# Shaping a nanobody against ZapA

The binder covers a mostly helical surface of the bacterial cell division protein ZapA, where acidic and basic side chains mingle with asparagines and a few hydrophobic residues.

Target sequence: MTNVISISNFKEKEEKSLKNYLNILPFNELIIESTQTLKTIKNGDSDSALISKAIFLLEELNKRIECSSAEYSNSLNRIREKVKTKINDLNQQF

Starting nanobody: QVKLEESGGGLVQAGGSLRLSCAASGSTSSIDYIGWFRQAPGKEREFVADILVSKNSPYYADSVKGRFTIYRDNYKNTVYLQMNSLKPEDTAVYYCNAELRPNGLNYWGQGTQVTVSS

The two are predicted to dock like this:
Amino acid sequence: MTNVISISNFKEKEEKSLKNYLNILPFNELIIESTQTLKTIKNGDSDSALISKAIFLLEELNKRIECSSAEYSNSLNRIREKVKTKINDLNQQF
Amino acid sequence: QVKLEESGGGLVQAGGSLRLSCAASGSTSSIDYIGWFRQAPGKEREFVADILVSKNSPYYADSVKGRFTIYRDNYKNTVYLQMNSLKPEDTAVYYCNAELRPNGLNYWGQGTQVTVSS
Repeated sequence: MTNVISISNFKEKEEKSLKNYLNILPFNELIIESTQTLKTIKNGDSDSALISKAIFLLEELNKRIECSSAEYSNSLNRIREKVKTKINDLNQQF
Repeated sequence: QVKLEESGGGLVQAGGSLRLSCAASGSTSSIDYIGWFRQAPGKEREFVADILVSKNSPYYADSVKGRFTIYRDNYKNTVYLQMNSLKPEDTAVYYCNAELRPNGLNYWGQGTQVTVSS
């Protein structure tokens, strides 16, 4: 007998784990993670999990900008605008 | 929901200035960021500038920094883009954009054409 786990429950648990992972990243690692995600999407990989990751990255970047000094805010905003632009471009296709 | 109404576009010679306006109406209390994107013919839409509303903190794309100034009036719900030292490369349709907290919903205006002739 195959154990069936609810798809919605499994997805919710994965998303919570991903949010927790992103939340604890140091500044430089958050920039790297965002840059790598953008590169992966640019290469044509835009499944729902990757799009969800981009959305969570935007949320985390927004939080960090609220609390950051002007210098760190500038770096965070640079990557934030690219992530937001890519999310919006993907939503236009649909 | 939020509605965005742009104005102020037009034809201007290189080196000239224009000011765009975007009036937001509706459920505006949740607006997190408000600002501008642009799209030139045959190109993807690109970020221009926005304001983090909670801190009244502007941010600019490198290509416009020093030439464009984004600001809100003190009565809120209207954002302006002052565009100085315009170049032909600034020719595009300019779109107002509002991003709402917490779910990241985005609202867009219909766009206003800016044409910079050499």

Residues are numbered sequentially along each chain, without an antibody numbering scheme. All structures and outcomes here are computed predictions about the interface, not measurements. Each step is compared with the working design, the best one so far.

## CDR1 and the helix bearing target N62

Problem: Do T28I and Y33F, both in the binder's CDR1, increase predicted binding, decrease it or leave it unchanged?

Solution: They increase it, and both enter the working design. Position 28 has no steady contact with ZapA before or after. F33 lacks the tyrosine hydroxyl but rests against target N62 and R80 just as Y33 does. These contacts do not explain the gain, and neither change can claim it alone.

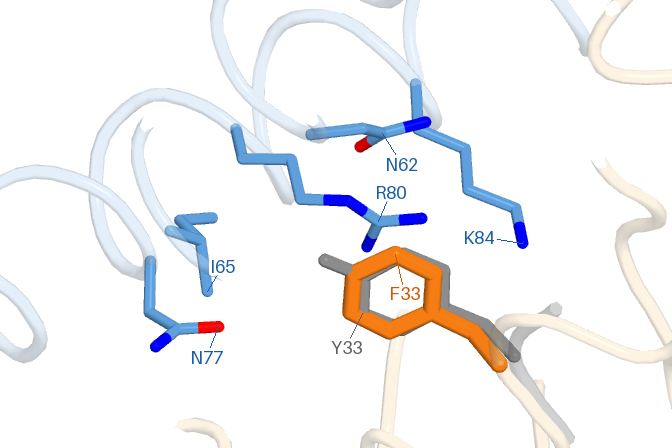
Binder change Y33F near target N62, I65, N77, R80 and K84, with the old side chain gray, the new one orange and target residues blue. Dashes in these pictures mark polar contacts in a single prediction; the discussion ignores those that don't recur across predictions.

Problem: Is the nanobody predicted to bind ZapA better with D32L in CDR1?

Solution: Yes, better, and L32 is carried forward. The aspartate sits near target E66, another negative charge, whereas leucine lies against both N62 and E66. Replacing repulsion with packing probably accounts for the gain, which comes despite binder E99 losing a salt bridge to target R80 and binder N106 a hydrogen bond to K84.

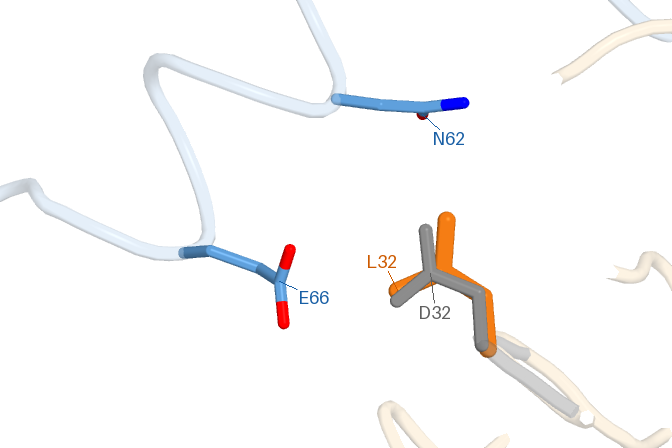
Binder change D32L beside target N62 and E66.

## Around target N77, R80 and K84

Problem: What do Y59L in CDR2 and E99D in CDR3 do to the modelled interaction?

Solution: They loosen it greatly and are dropped. Binder Y59 lies against target N77 and R78 and hydrogen-bonds to the R78 backbone, while E99 hydrogen-bonds to N62 and forms a salt bridge with K84. Leucine has no polar group and aspartate has less reach. Either could matter, but the variant has no reliable pose to inspect.

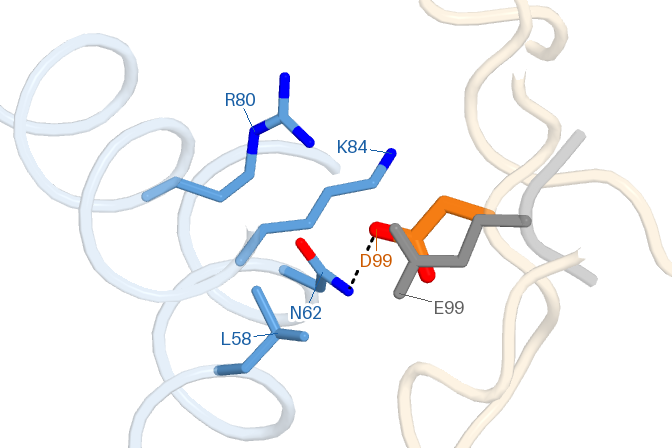
Binder change E99D with target L58, N62, R80 and K84.

Problem: F33W in CDR1 with Y59H in CDR2: keep or toss, going by predicted binding?

Solution: Keep; it improves, and both join the working design. Binder F33 by now touches only target R80. The larger tryptophan also reaches I65 and, having a ring NH to offer, hydrogen-bonds to N62. H59 stays against target N77, trading the tyrosine's R78 contacts for hydrogen bonds to the N77 backbone and E81. Binder D50 gains a salt bridge to target K84, though L32 slips off E66. Both new rings combine packing with polar bonding, and either may drive the gain.

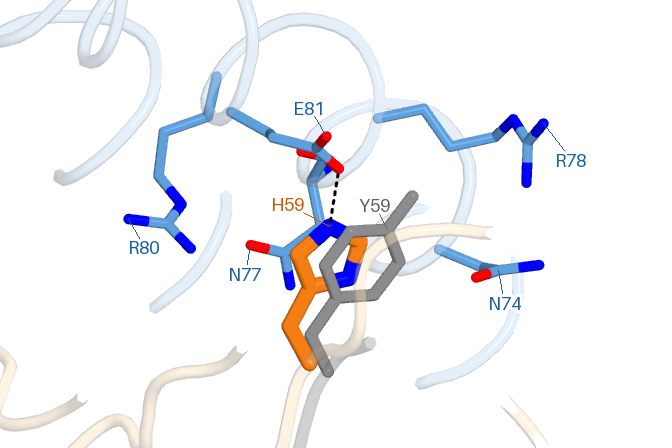
Binder change Y59H among target N74, N77, R78, R80 and E81.

Problem: Is E99T in CDR3 a good idea or a bad one for binding?

Solution: A bad one; predicted affinity drops steeply, so E99 stays. The binder's glutamate links target N62 and K84, and no trustworthy pose emerges with threonine. Short and uncharged, it cannot form the salt bridge and probably cannot span the two residues.

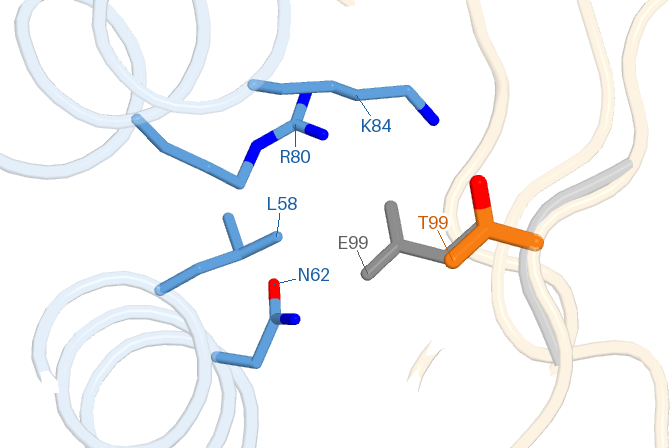
Binder change E99T, overlaid on the earlier design's pose, with target L58, N62, R80 and K84.

## CDR2 and CDR3 along the target helices

Problem: Is the pairing of L52F in CDR2 and N103R in CDR3 neutral for predicted binding?

Solution: No, it is strongly detrimental and is set aside. Binder L52 touches target E66, and phenylalanine adds I65. Binder N103 rests on target E59 and hydrogen-bonds to N62; arginine gives up both, lying against F56 and near the positive K19. The bridge from binder D50 to target K84 also disappears. Repulsion and lost polar bonds may outweigh the new packing.

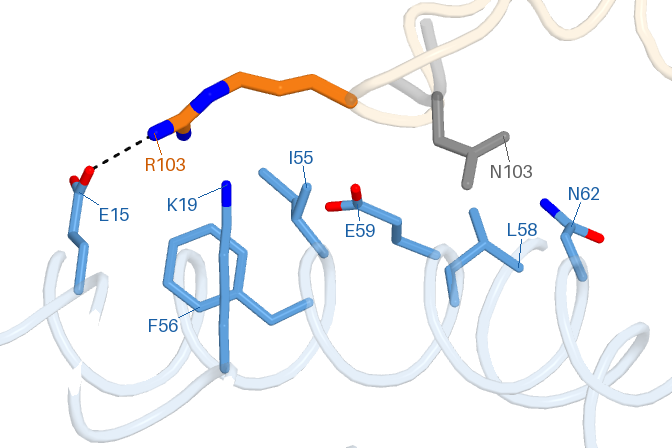
Binder change N103R with target E15, K19, I55, F56, L58, E59 and N62.

Problem: How would you classify the effect of D50E and K55Y, both in CDR2, on computed binding?

Solution: Sharply decreased, so neither is kept. Binder D50 forms salt bridges with target R80 and K84, while K55 hydrogen-bonds to the backbone of I65, E66 and S68 at a helix end. Lysine suits the exposed carbonyls of such a site, and tyrosine would probably serve them poorly. The variant's pose is uncertain, however, and the two effects cannot be separated.

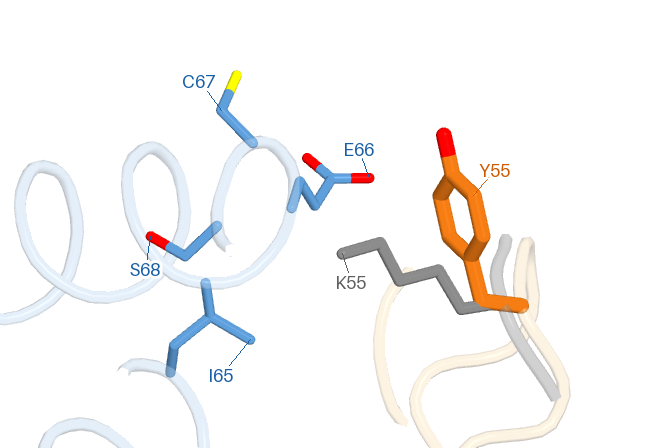
Binder change K55Y, overlaid on the earlier design's pose, with target I65, E66, C67 and S68.

Problem: Does N106S in CDR3 make for better predicted binding?

Solution: No, about the same, and the working design retains N106. The asparagine only grazes target K84 and N88, and the smaller serine just brushes N88. With a little packing gained and lost elsewhere, this position seems to contribute little.

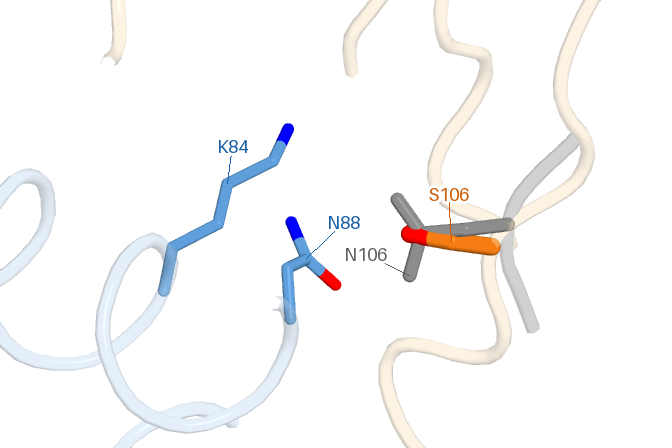
Binder change N106S beside target K84 and N88.

## The target's basic pair and its neighbors

Problem: What happens to the predicted interaction with D50Y in CDR2 and E99K in CDR3?

Solution: It becomes far looser, and both are discarded. No dependable pose remains. The changes remove both binder acids that pair with target R80 and K84, substituting a bulky ring and a positive charge that these basic residues would likely repel.

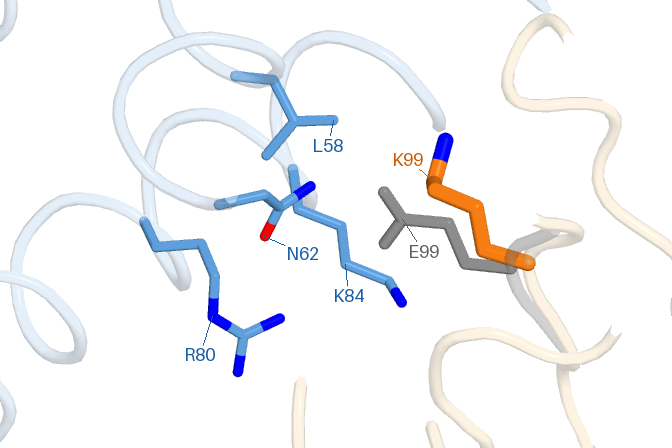
Binder change E99K, overlaid on the earlier design's pose, with target L58, N62, R80 and K84.

Problem: Keep or toss D50N in CDR2 with N106D in CDR3?

Solution: Toss; modelled binding worsens greatly. Binder N50 hydrogen-bonds to target E81 instead of bridging R80 and K84. D106 turns a glancing contact into a salt bridge with K84, and binder E99 picks up R80, but H59 loses its hydrogen bonds and F37 leaves target T85. Relocating the negative charge apparently fails to replace what D50 provides.

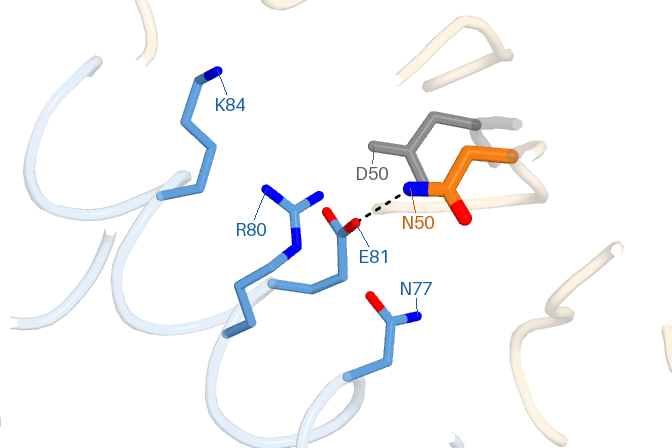
Binder change D50N with target N77, R80, E81 and K84.

Problem: How about W33K in CDR1 with D50E in CDR2, good idea or bad?

Solution: Bad; expected binding falls a long way, and the pair is rejected. The pose is too uncertain to read. Lysine removes the binder ring that contacts target N62, I65 and R80, and may put like charge near R80, while glutamate lengthens the acid facing R80 and K84. Either could be responsible.

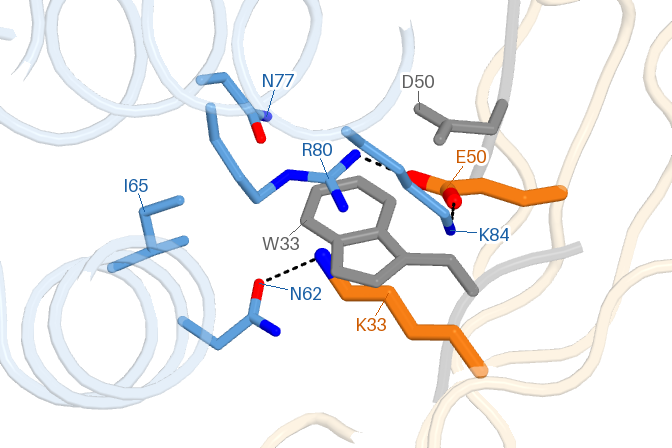
Binder changes W33K and D50E with target N62, I65, N77, R80 and K84.

Problem: Are E99R and R101N, together in CDR3, neutral in the prediction?

Solution: No, they are very harmful and go no further. In the working design, binder E99 pairs with target K84, and binder R101 with target E66. Reversing one charge and erasing the other presumably breaks both salt bridges, though no credible pose shows it.

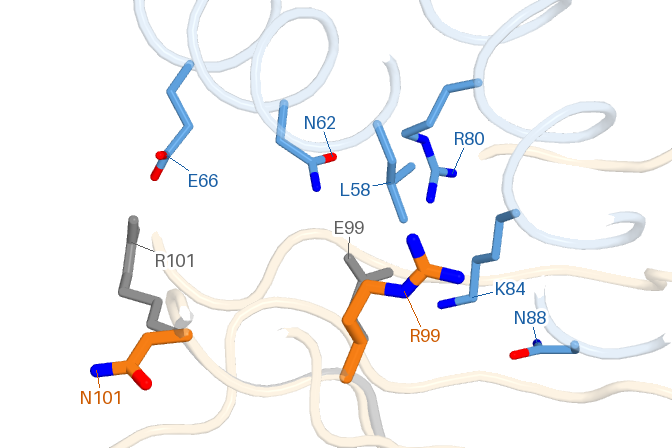
Binder changes E99R and R101N, overlaid on the earlier design's pose, with target L58, N62, E66, R80, K84 and N88.

## Across the face from target N62 to N88

Problem: Does computed binding rise, fall or hold with L32P in CDR1 and H59K in CDR2?

Solution: It falls steeply, so L32 and H59 remain. Binder L32 rests on target N62, and proline could distort its loop. Lysine would replace the ring bonded to target N77 and E81 with a flexible, charged chain near R78 and R80. Without a reliable pose, both explanations are conjecture.

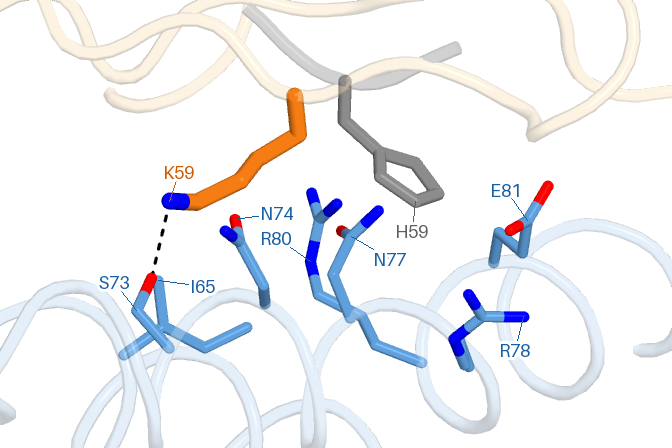
Binder change H59K with target I65, S73, N74, N77, R78, R80 and E81.

Problem: Is binding predicted to be better with S54L in CDR2 and N97I at the base of CDR3?

Solution: No, much worse, and neither is adopted. Binder S54 hydrogen-bonds to target E66, and N97 to K84. Hydrocarbon side chains cannot make those bonds, which may be why the variant finds no convincing pose.

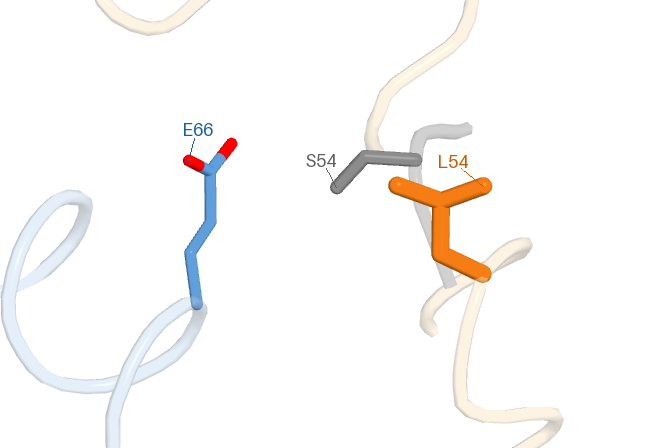
Binder change S54L beside target E66.

Problem: What does D50E in CDR2 do to the modelled interaction on its own?

Solution: It loosens it greatly, so D50 stays. Glutamate still bridges target R80 and K84, and binder E99 even gains a bridge to R80. Yet binder F37 loses target T85, H59 loses the N77 backbone, and N103 loses E59. One extra methylene seems to shift the wider interface, suggesting that length matters here as well as charge. This change could also suffice to explain the losses in both earlier pairs containing it.

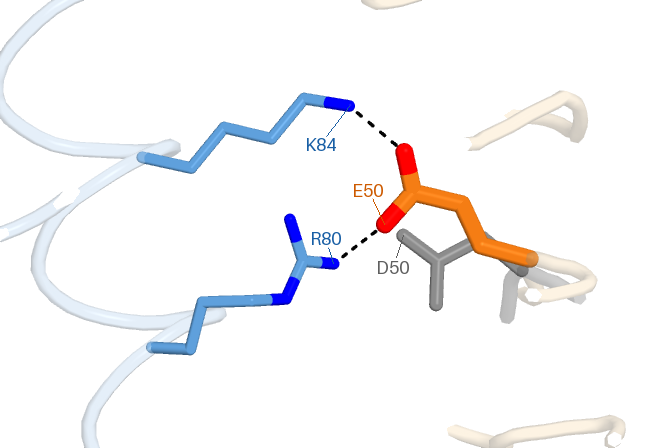
Binder change D50E with target R80 and K84.

Problem: D50Q in CDR2 with N106Y in CDR3: keep or toss?

Solution: Toss; predicted binding is far worse, with no well-defined pose. Glutamine is longer than binder D50 and lacks its charge for target R80 and K84. Tyrosine adds bulk where binder N106 only skims K84 and N88. The loss fits the other variants at position 50, although the tyrosine may contribute.

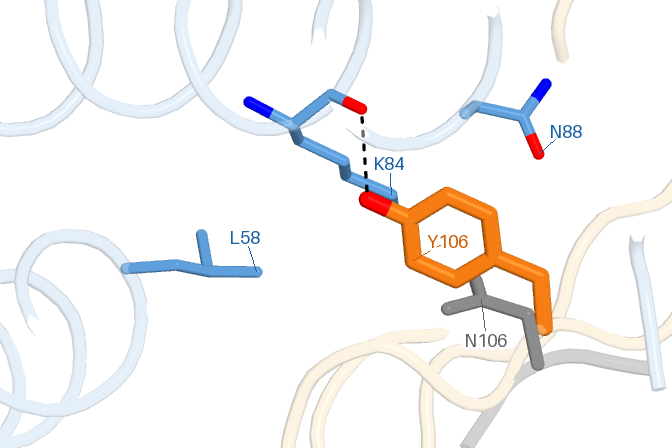
Binder change N106Y with target L58, K84 and N88.

## What ZapA wants from a binder

The best design carries T28I, D32L, Y33W and Y59H. It is predicted to bind far better than the starting nanobody, with a confidently modelled interface.

Final nanobody: QVKLEESGGGLVQAGGSLRLSCAASGSISSILWIGWFRQAPGKEREFVADILVSKNSPHYADSVKGRFTIYRDNYKNTVYLQMNSLKPEDTAVYYCNAELRPNGLNYWGQGTQVTVSS

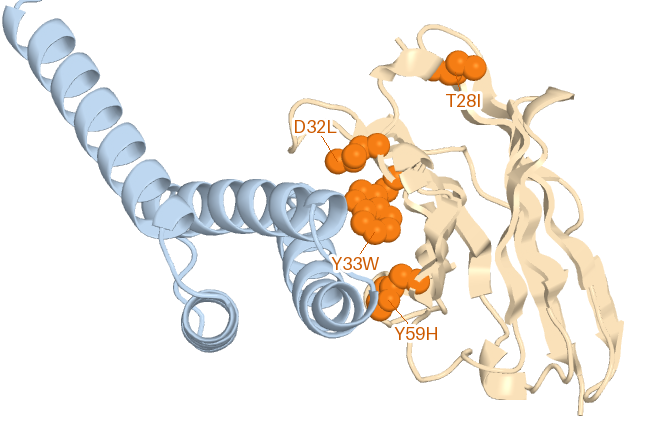
The whole final complex, with the target pale blue, the binder pale orange and side chains that differ from the start as orange spheres.

The predictions favor two binder acids facing target R80 and K84: a short aspartate at 50 and a longer glutamate at 99, which also reaches N62. In CDR1 they favor leucine over aspartate at 32, near target E66. Tryptophan at 33 and histidine at 59, favored as a pair, supply rings that both pack and hydrogen-bond.

Binder S54, K55 and R101 provide polar partners around target E66, N97 meets K84, and N103 meets N62, though none is tested alone. Framework F37, F47 and W108 add packing along the helix from target E81 to N88. Binder position 106 tolerates serine.

The predictions argue against lengthening or neutralizing D50, shortening E99 or reversing its charge, placing like charges together, and trading hydrogen-bonding side chains for hydrophobic bulk.